Designing an antibody Fv against a bacterial XRE family transcriptional regulator

The target was a bacterial XRE family transcriptional regulator, with this sequence: MPTSKRPASDARKVFGIRLREARWERDLTLEDVAEKADMNWSYIAQVERGERNVSIDNLAALADAVDMALPDLLQPLPAGTDDQKTQAVSKKKKQTNG

The starting antibody Fv, numbered sequentially along each chain, was: VH: EVQLVESGGGLVQPGGSLRLSCAASGYISSYGITHWVRQAPGKGLEWIGGILTGSGKTIFSPKFKGRFTISADTSKNTAYLQMNSLRAEDTAVYYCAREDFYDDSIYWGQGTLVTVSS VL: DIQMTQSPSSLSASVGDRVTITCRASSSSVSFEVHWYQQKPGKAPKLLIYSDDSLQSGVPSRFSGSRSGTDFTLTISSLQPEDFATYYCQQSNDPSSPWTFGQGTKVEIK

Predicted structure:
Amino acid sequence: MPTSKRPASDARKVFGIRLREARWERDLTLEDVAEKADMNWSYIAQVERGERNVSIDNLAALADAVDMALPDLLQPLPAGTDDQKTQAVSKKKKQTNG
Amino acid sequence: EVQLVESGGGLVQPGGSLRLSCAASGYISSYGITHWVRQAPGKGLEWIGGILTGSGKTIFSPKFKGRFTISADTSKNTAYLQMNSLRAEDTAVYYCAREDFYDDSIYWGQGTLVTVSS
Amino acid sequence: DIQMTQSPSSLSASVGDRVTITCRASSSSVSFEVHWYQQKPGKAPKLLIYSDDSLQSGVPSRFSGSRSGTDFTLTISSLQPEDFATYYCQQSNDPSSPWTFGQGTKVEIK
Repeated sequence: MPTSKRPASDARKVFGIRLREARWERDLTLEDVAEKADMNWSYIAQVERGERNVSIDNLAALADAVDMALPDLLQPLPAGTDDQKTQAVSKKKKQTNG
Repeated sequence: EVQLVESGGGLVQPGGSLRLSCAASGYISSYGITHWVRQAPGKGLEWIGGILTGSGKTIFSPKFKGRFTISADTSKNTAYLQMNSLRAEDTAVYYCAREDFYDDSIYWGQGTLVTVSS
Repeated sequence: DIQMTQSPSSLSASVGDRVTITCRASSSSVSFEVHWYQQKPGKAPKLLIYSDDSLQSGVPSRFSGSRSGTDFTLTISSLQPEDFATYYCQQSNDPSSPWTFGQGTKVEIK
């Protein structure tokens, strides 16, 4: 069973970005989310920057606080023209043409 | 490295309109806020508004709503500031700044001068 | 919404002096972080300190930031000739008014 090497957790960054976007879209302050999730606002700011290893229970509480399903906040970031990893993946697709 | 380049500044008559562009290049994510900030000659920095890159939601300083609008074209990595009914008091250098959620950096352009004069 | 009141508006100091610039936020009820910028004539603002007290890469360690409640401070421990500039504080992280700048502090060398 191949286990690919994982970089330092991309999931923290994905969740942080999507949480911050969801919060901004809903005009919620960090204090608003903190009250709903029973957390400190400074901790949530760090979570949004991907700086914390967050337990699954805390991820669920944050998702509830912004009225989102947890899976939606964990969806992979889509490939963009400004993503260097997207360019590398495109070159790998040429290698597999067979 | 990320670079932001403002363009579209120049001389315009009072009552006129002008559209500024902020083009981003380099390794830049699609996640963040593009802000517009201006600085009148000899004065401080004044935030105008911003646009959330993902959804296109805009937020404005109350001073500027109604005359200025912000939009973006994600396919060109470009944000726009549309300025209408310009007045002499709108004479300033206009900066764009990109708050990037992926790397948590703030990138600034060089500014573009708008002069509103008869 | 949140206003940042920066003081002093200007100051004169000598090379080697310790310089302190203060910003005060108008509200304590909103979570926010403060950034500090240096701006020289004809140039874009340059980020010095982010998130209250974090030093930006490439910025000399003589610059530091601190927070006490709604009072935020930028300190230059030993003023150098290249530090002659205008400095701005900026609150960040309020979705209803994401960025608010202080009015600036001009640092002049005696």

All structures and effects on binding described here came from computed models of the complex, not from measurement.

The first candidate changed heavy-chain Lys57 to Ile and light-chain Ser31 to Ile. It was a far poorer predicted binder than the starting design, which remained the current lead. Lys57 had hydrogen-bonded to the backbone of target Trp24 and Glu25 and formed a salt bridge with Asp27, while Ser31 had rested against target Trp41. Isoleucine can make neither kind of polar contact, a plausible cause, but the complex could not be modelled reliably and the two effects could not be separated.

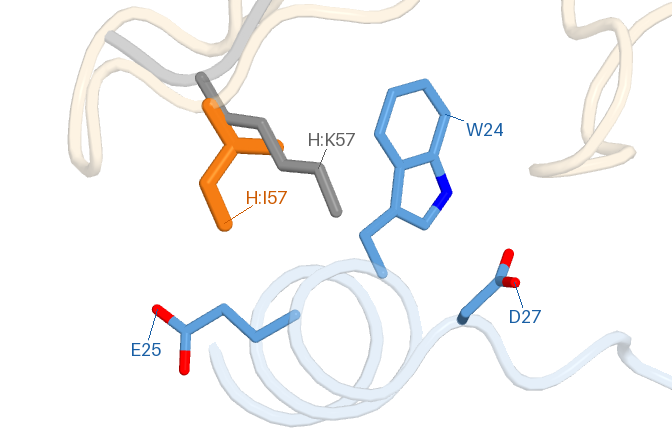
Heavy-chain Lys57 to Ile near target Trp24, Glu25 and Asp27, with the old side chain gray, the new one orange and target residues blue. These views use one predicted model apiece and draw its polar contacts as dashes; some don't hold up in repeat predictions, and the text doesn't count them.

Changing heavy-chain Ser55 to Phe left predicted binding about the same. A hydrogen bond to target Glu25 gave way to packing against Glu21 and Glu25, and heavy-chain Lys57 lost its bond to the Trp24 backbone. The added surface may have offset those losses. Ser55 was retained.

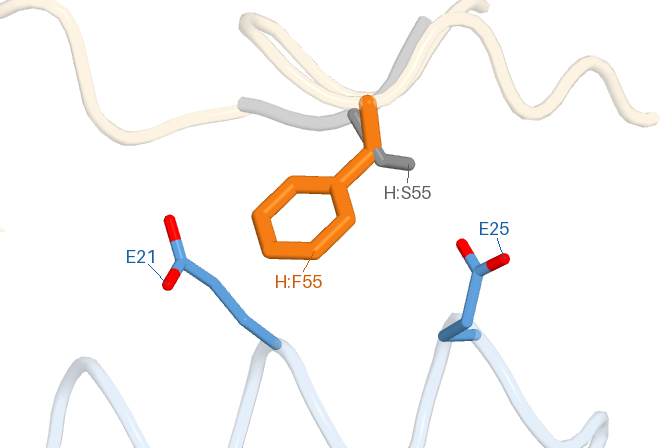
Heavy-chain Ser55 to Phe near target Glu21 and Glu25.

Heavy-chain Ile28 to Thr was neither favored nor disfavored by the calculation. Neither side chain kept a steady contact with the target, and the current lead stood.

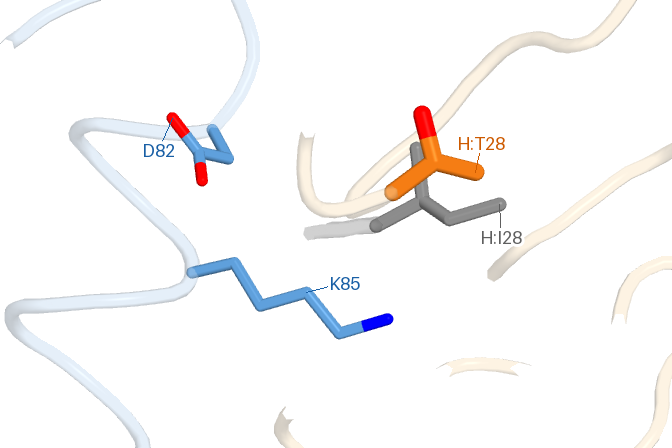
Heavy-chain Ile28 to Thr near target Asp82 and Lys85.

With light-chain Asn93 changed to His, predicted binding was essentially unchanged. Asparagine had lain against target Leu30, whereas histidine found no lasting partner, suggesting that this contact contributed little. Asn93 stayed.

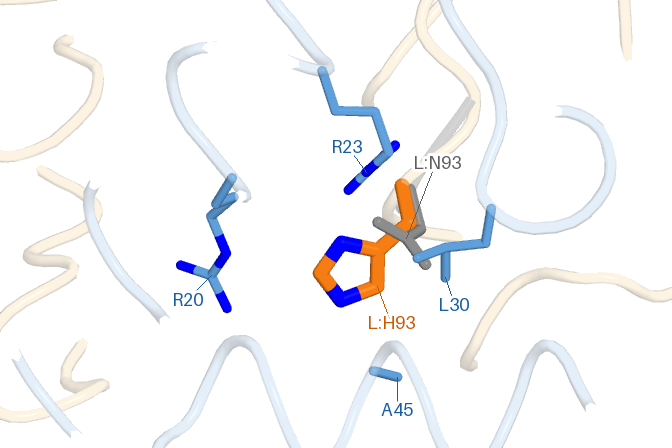
Light-chain Asn93 to His near target Arg20, Arg23, Leu30 and Ala45.

The next candidate combined heavy-chain Ser30 to Val with heavy-chain Phe101 to Asp. The calculation strongly disfavored it. Ser30 had made no regular target contact, but Phe101, in the third heavy-chain binding loop, had lain against Arg20 and Glu21 on a target helix. No dependable complex emerged. Replacing a broad ring with a small acid near Glu21 was the likelier cause, although the pair left this unproven.

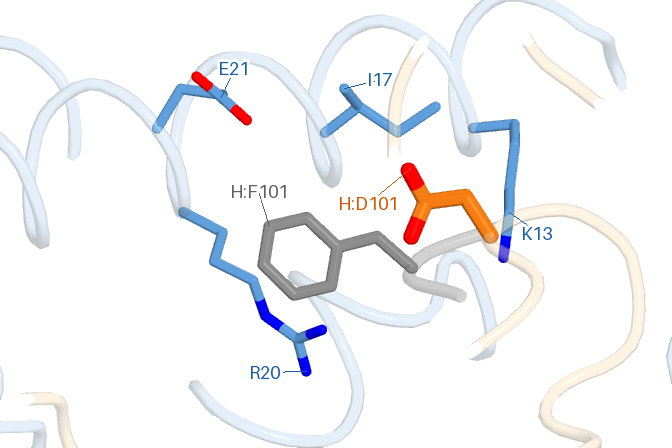
Heavy-chain Phe101 to Asp near target Lys13, Ile17, Arg20 and Glu21.

Heavy-chain Phe101 to Tyr gave a poorer predicted binder. Tyrosine still packed against target Arg20 and Glu21, and its backbone gained a hydrogen bond to Lys13, but the antibody shifted on the target. These contacts did not explain the decline. The added hydroxyl may have been hard to accommodate.

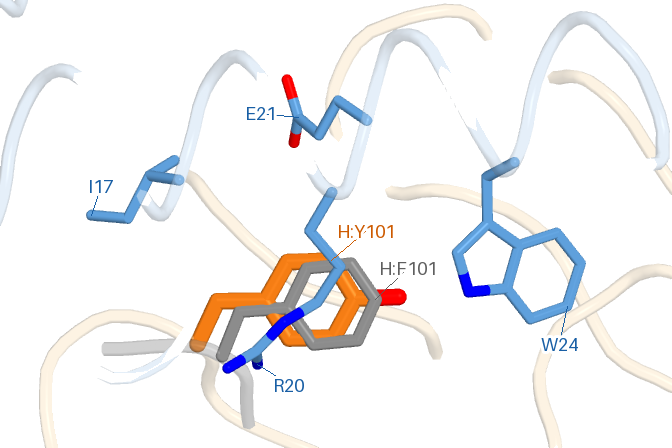
Heavy-chain Phe101 to Tyr near target Ile17, Arg20, Glu21 and Trp24.

Heavy-chain Phe101 to Val was heavily disfavored by the calculation. The packing against target Arg20 and Glu21 gave way to a model with no reliable placement of the antibody. Valine is nonpolar but short and branched, so the position appeared to need reach and surface area as well as hydrophobicity.

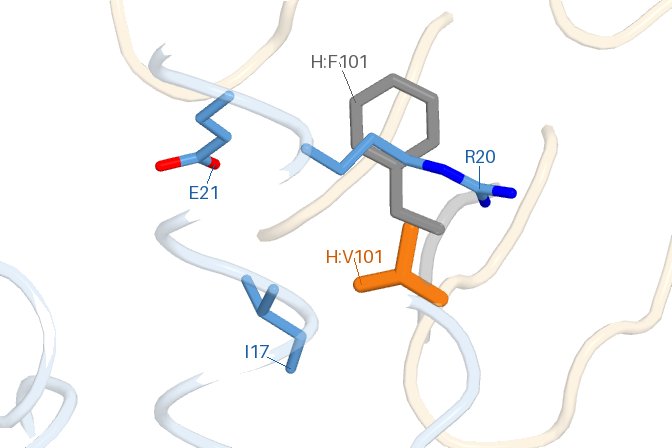
Heavy-chain Phe101 to Val near target Ile17, Arg20 and Glu21.

Another candidate changed heavy-chain Phe101 to Leu and light-chain Asp94 to Tyr. It was a poorer predicted binder. Leucine touched target Arg20 and Trp24 but no longer Glu21. Where Asp94 had only grazed Trp24 and Thr29, tyrosine packed against Trp24 and hydrogen-bonded through its backbone to Arg23. Meanwhile heavy-chain Lys57 lost its bond to the Trp24 backbone and its packing on Glu25. The losses may have outweighed the gains, but neither change could be blamed alone. The starting design was still the current lead.

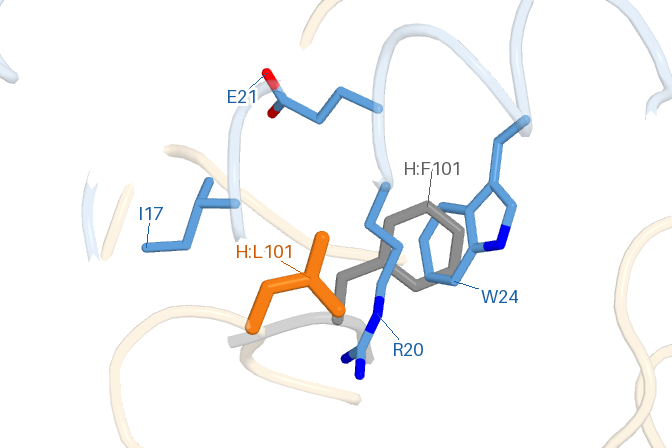
Heavy-chain Phe101 to Leu near target Ile17, Arg20, Glu21 and Trp24.

Light-chain Asp94 to Asn was favored by the calculation and became the current lead. Like aspartate, asparagine only brushed target Trp24 and Thr29, so its own contacts did not account for the gain. The antibody shifted, however, bringing heavy-chain Leu52 against target Trp24, light-chain Val30 against Trp41 and light-chain Ser31 against Leu30. Removing a negative charge with little change in size may have allowed this closer seating.

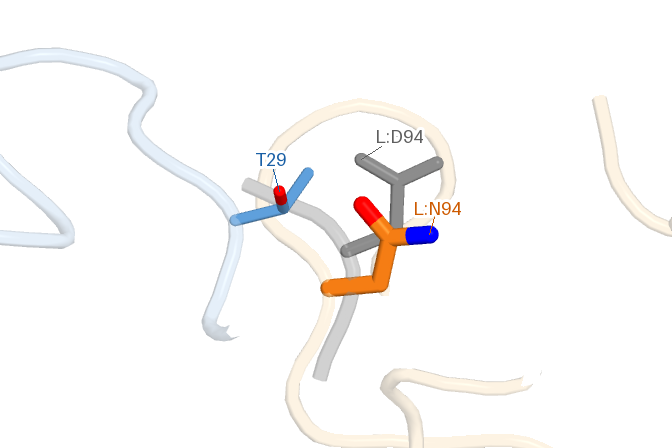
Light-chain Asp94 to Asn near target Thr29.

On this background, heavy-chain Ile33 to Gly together with light-chain Phe32 to His produced a much poorer predicted binder. Ile33 had packed against target Trp24, which glycine, lacking a side chain, scarcely reached. Light-chain residue 32 only skimmed target Trp41 in either form. The antibody moved, losing the recently gained contacts of light-chain Val30 and Ser31 and the bond from heavy-chain Lys57 to the Trp24 backbone. A gap beside Trp24 was a reasonable explanation, though the histidine could also have contributed.

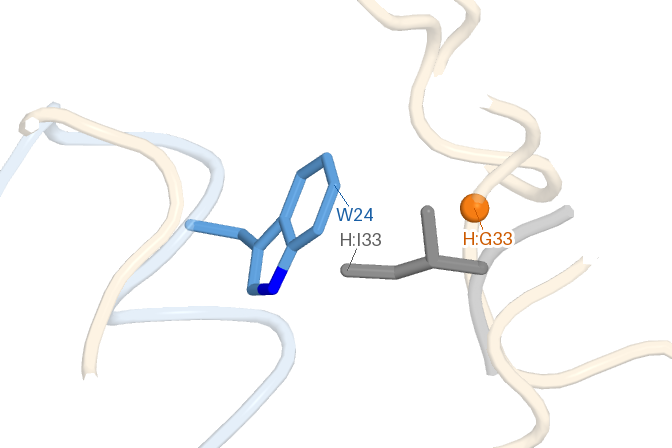
Heavy-chain Ile33 to Gly near target Trp24.

The calculation was indifferent to heavy-chain Tyr27 to Arg. In the current lead, tyrosine lay against target Ala88, whereas arginine met Gln87 in a shifted complex. This region near the target's C terminus seemed to accept quite different side chains. Tyr27 was kept.

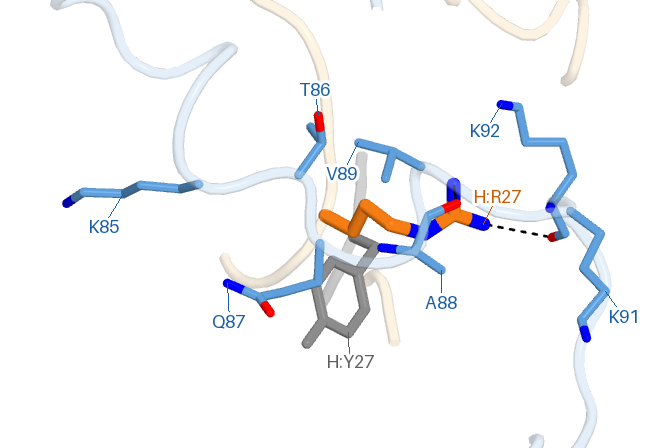
Heavy-chain Tyr27 to Arg near target Lys85 to Val89, Lys91 and Lys92.

Heavy-chain Phe101 to Trp was then paired with heavy-chain Asp104 to Asn. This candidate was a better predicted binder and became the current lead, carrying light-chain Asn94 with it. Tryptophan preserved the packing against target Arg20 and Glu21 and extended it to Trp24. Residue 104 gave up salt bridges with target Lys13 and Arg20, but stayed against Arg49 and gained a hydrogen bond to its backbone. The complex shifted, and heavy-chain Tyr102 reached target Thr86. A larger ring fitted the apparent need for surface at 101, and exposed salt bridges often contribute little, but neither change was tested alone, so the credit belonged to the pair.

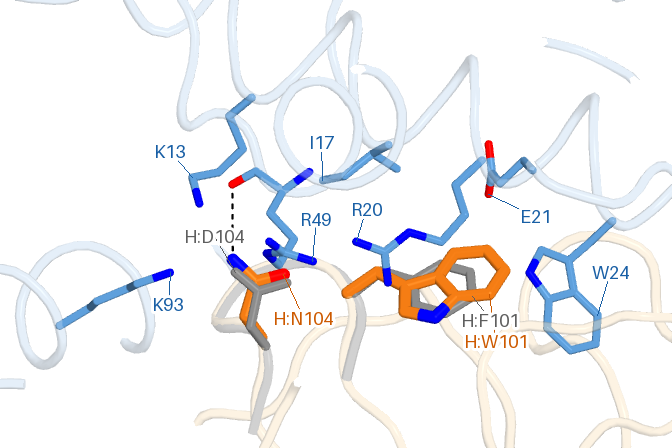
Heavy-chain Phe101 to Trp and Asp104 to Asn near target Lys13, Ile17, Arg20, Glu21, Trp24, Arg49 and Lys93.

Light-chain Val30 to Ile made no appreciable difference to predicted binding and was not adopted. By now valine had only a glancing contact with target Trp41, and the slightly longer isoleucine did no more.

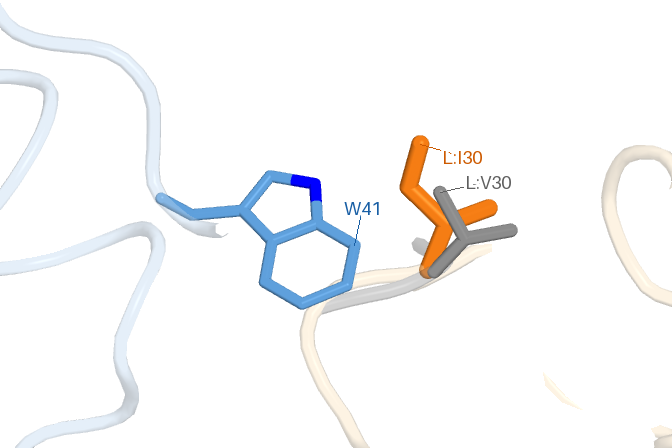
Light-chain Val30 to Ile near target Trp41.

A candidate carrying heavy-chain Ile28 to Thr and heavy-chain Gly54 to Asn came out about level with the current lead in the calculation. Threonine lost the faint contacts of Ile28 with target Asp82 and Lys85. Asparagine hydrogen-bonded to target Glu21, which glycine had hardly touched. The new bond may simply have replaced bonds to water, and neither change was kept.

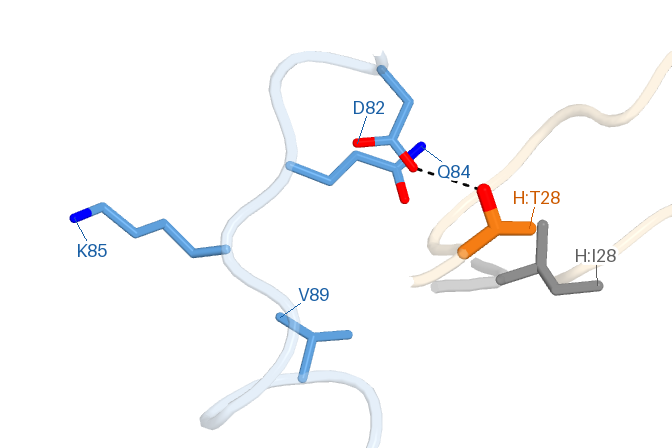
Heavy-chain Ile28 to Thr near target Asp82, Gln84, Lys85 and Val89.

Changing heavy-chain Lys57 to Tyr yielded a far poorer predicted binder. Tyrosine still lay against target Glu25, but the salt bridge with Asp27 and the bonds to the Trp24 and Glu25 backbone were gone. Elsewhere, heavy-chain Tyr31 gained a bond to the backbone of target Pro78, and heavy-chain Tyr102 left Thr86. This single change supported what the isoleucine candidate had suggested: the acidic end of this target helix probably needed a positively charged hydrogen-bond donor.

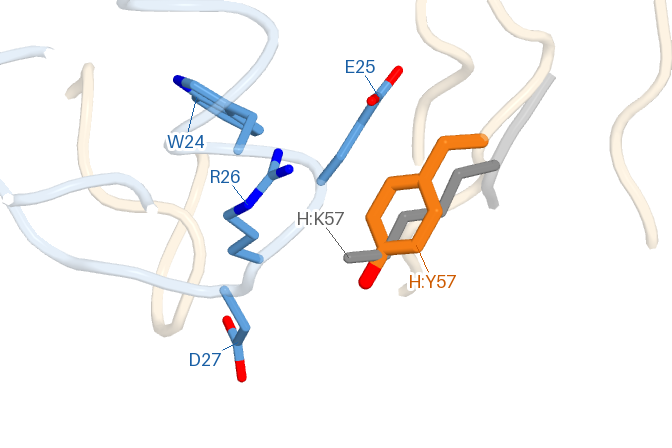
Heavy-chain Lys57 to Tyr near target Trp24, Glu25, Arg26 and Asp27.

Heavy-chain Ser29 to Glu was neutral in the calculation. The residue traded a marginal contact with target Asp82 for one with Gly80. Heavy-chain Gly26 and Tyr27 gained hydrogen bonds to target Asp83 and Gly80, respectively, while heavy-chain Tyr102 lost Thr86. The rearrangement brought no evident benefit, and Ser29 stayed.

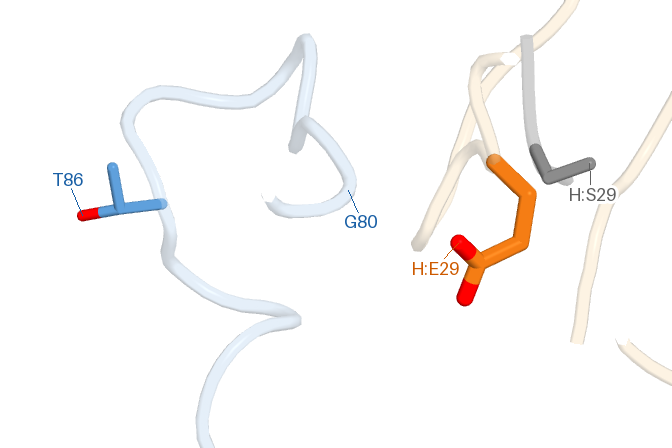
Heavy-chain Ser29 to Glu near target Gly80 and Thr86.

The best design overall therefore carried light-chain Asp94 to Asn, heavy-chain Phe101 to Trp and heavy-chain Asp104 to Asn. It was a far better predicted binder than the starting design, with a confidently modelled interface. Its sequence was: VH: EVQLVESGGGLVQPGGSLRLSCAASGYISSYGITHWVRQAPGKGLEWIGGILTGSGKTIFSPKFKGRFTISADTSKNTAYLQMNSLRAEDTAVYYCAREDWYDNSIYWGQGTLVTVSS VL: DIQMTQSPSSLSASVGDRVTITCRASSSSVSFEVHWYQQKPGKAPKLLIYSDDSLQSGVPSRFSGSRSGTDFTLTISSLQPEDFATYYCQQSNNPSSPWTFGQGTKVEIK

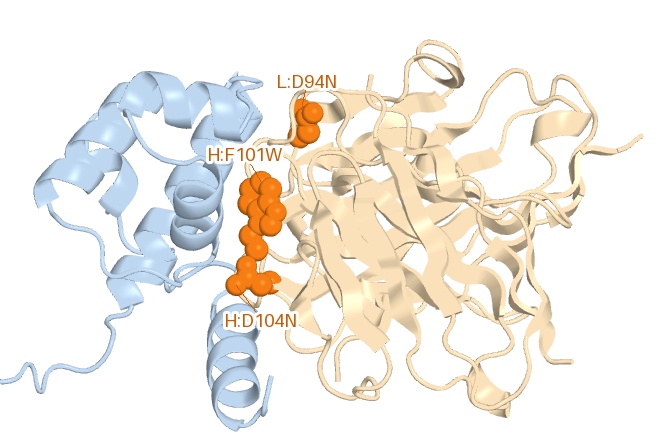
The whole final complex, with the target pale blue, the binder pale orange and side chains that differ from the start as orange spheres.

Taken together, the predictions favored enclosing target Trp24 with nonpolar side chains, supplied here by heavy-chain Ile33, Leu52, Ile59 and Trp101 and light-chain Pro95 and Pro98. They favored lysine at heavy-chain 57, facing target Asp27 and the neighboring backbone, and a large ring without a hydroxyl at heavy-chain 101, across Arg20 and Glu21. Neutral asparagine was preferred to aspartate at light-chain 94 and, in combination with Trp101, at heavy-chain 104. Heavy-chain Tyr31 and Tyr102 covered target Ile17 and Leu77, and light-chain Glu33 paired with Arg49, although these positions were never varied.

The predictions argued against removing the charge at heavy-chain 57, placing a smaller side chain or tyrosine at 101 and, less certainly, stripping the side chain from heavy-chain 33. Changes at heavy-chain 27 to 29, which faced the target's C-terminal region, made little predicted difference, and an extra hydrogen bond was not in itself enough to make a better predicted binder.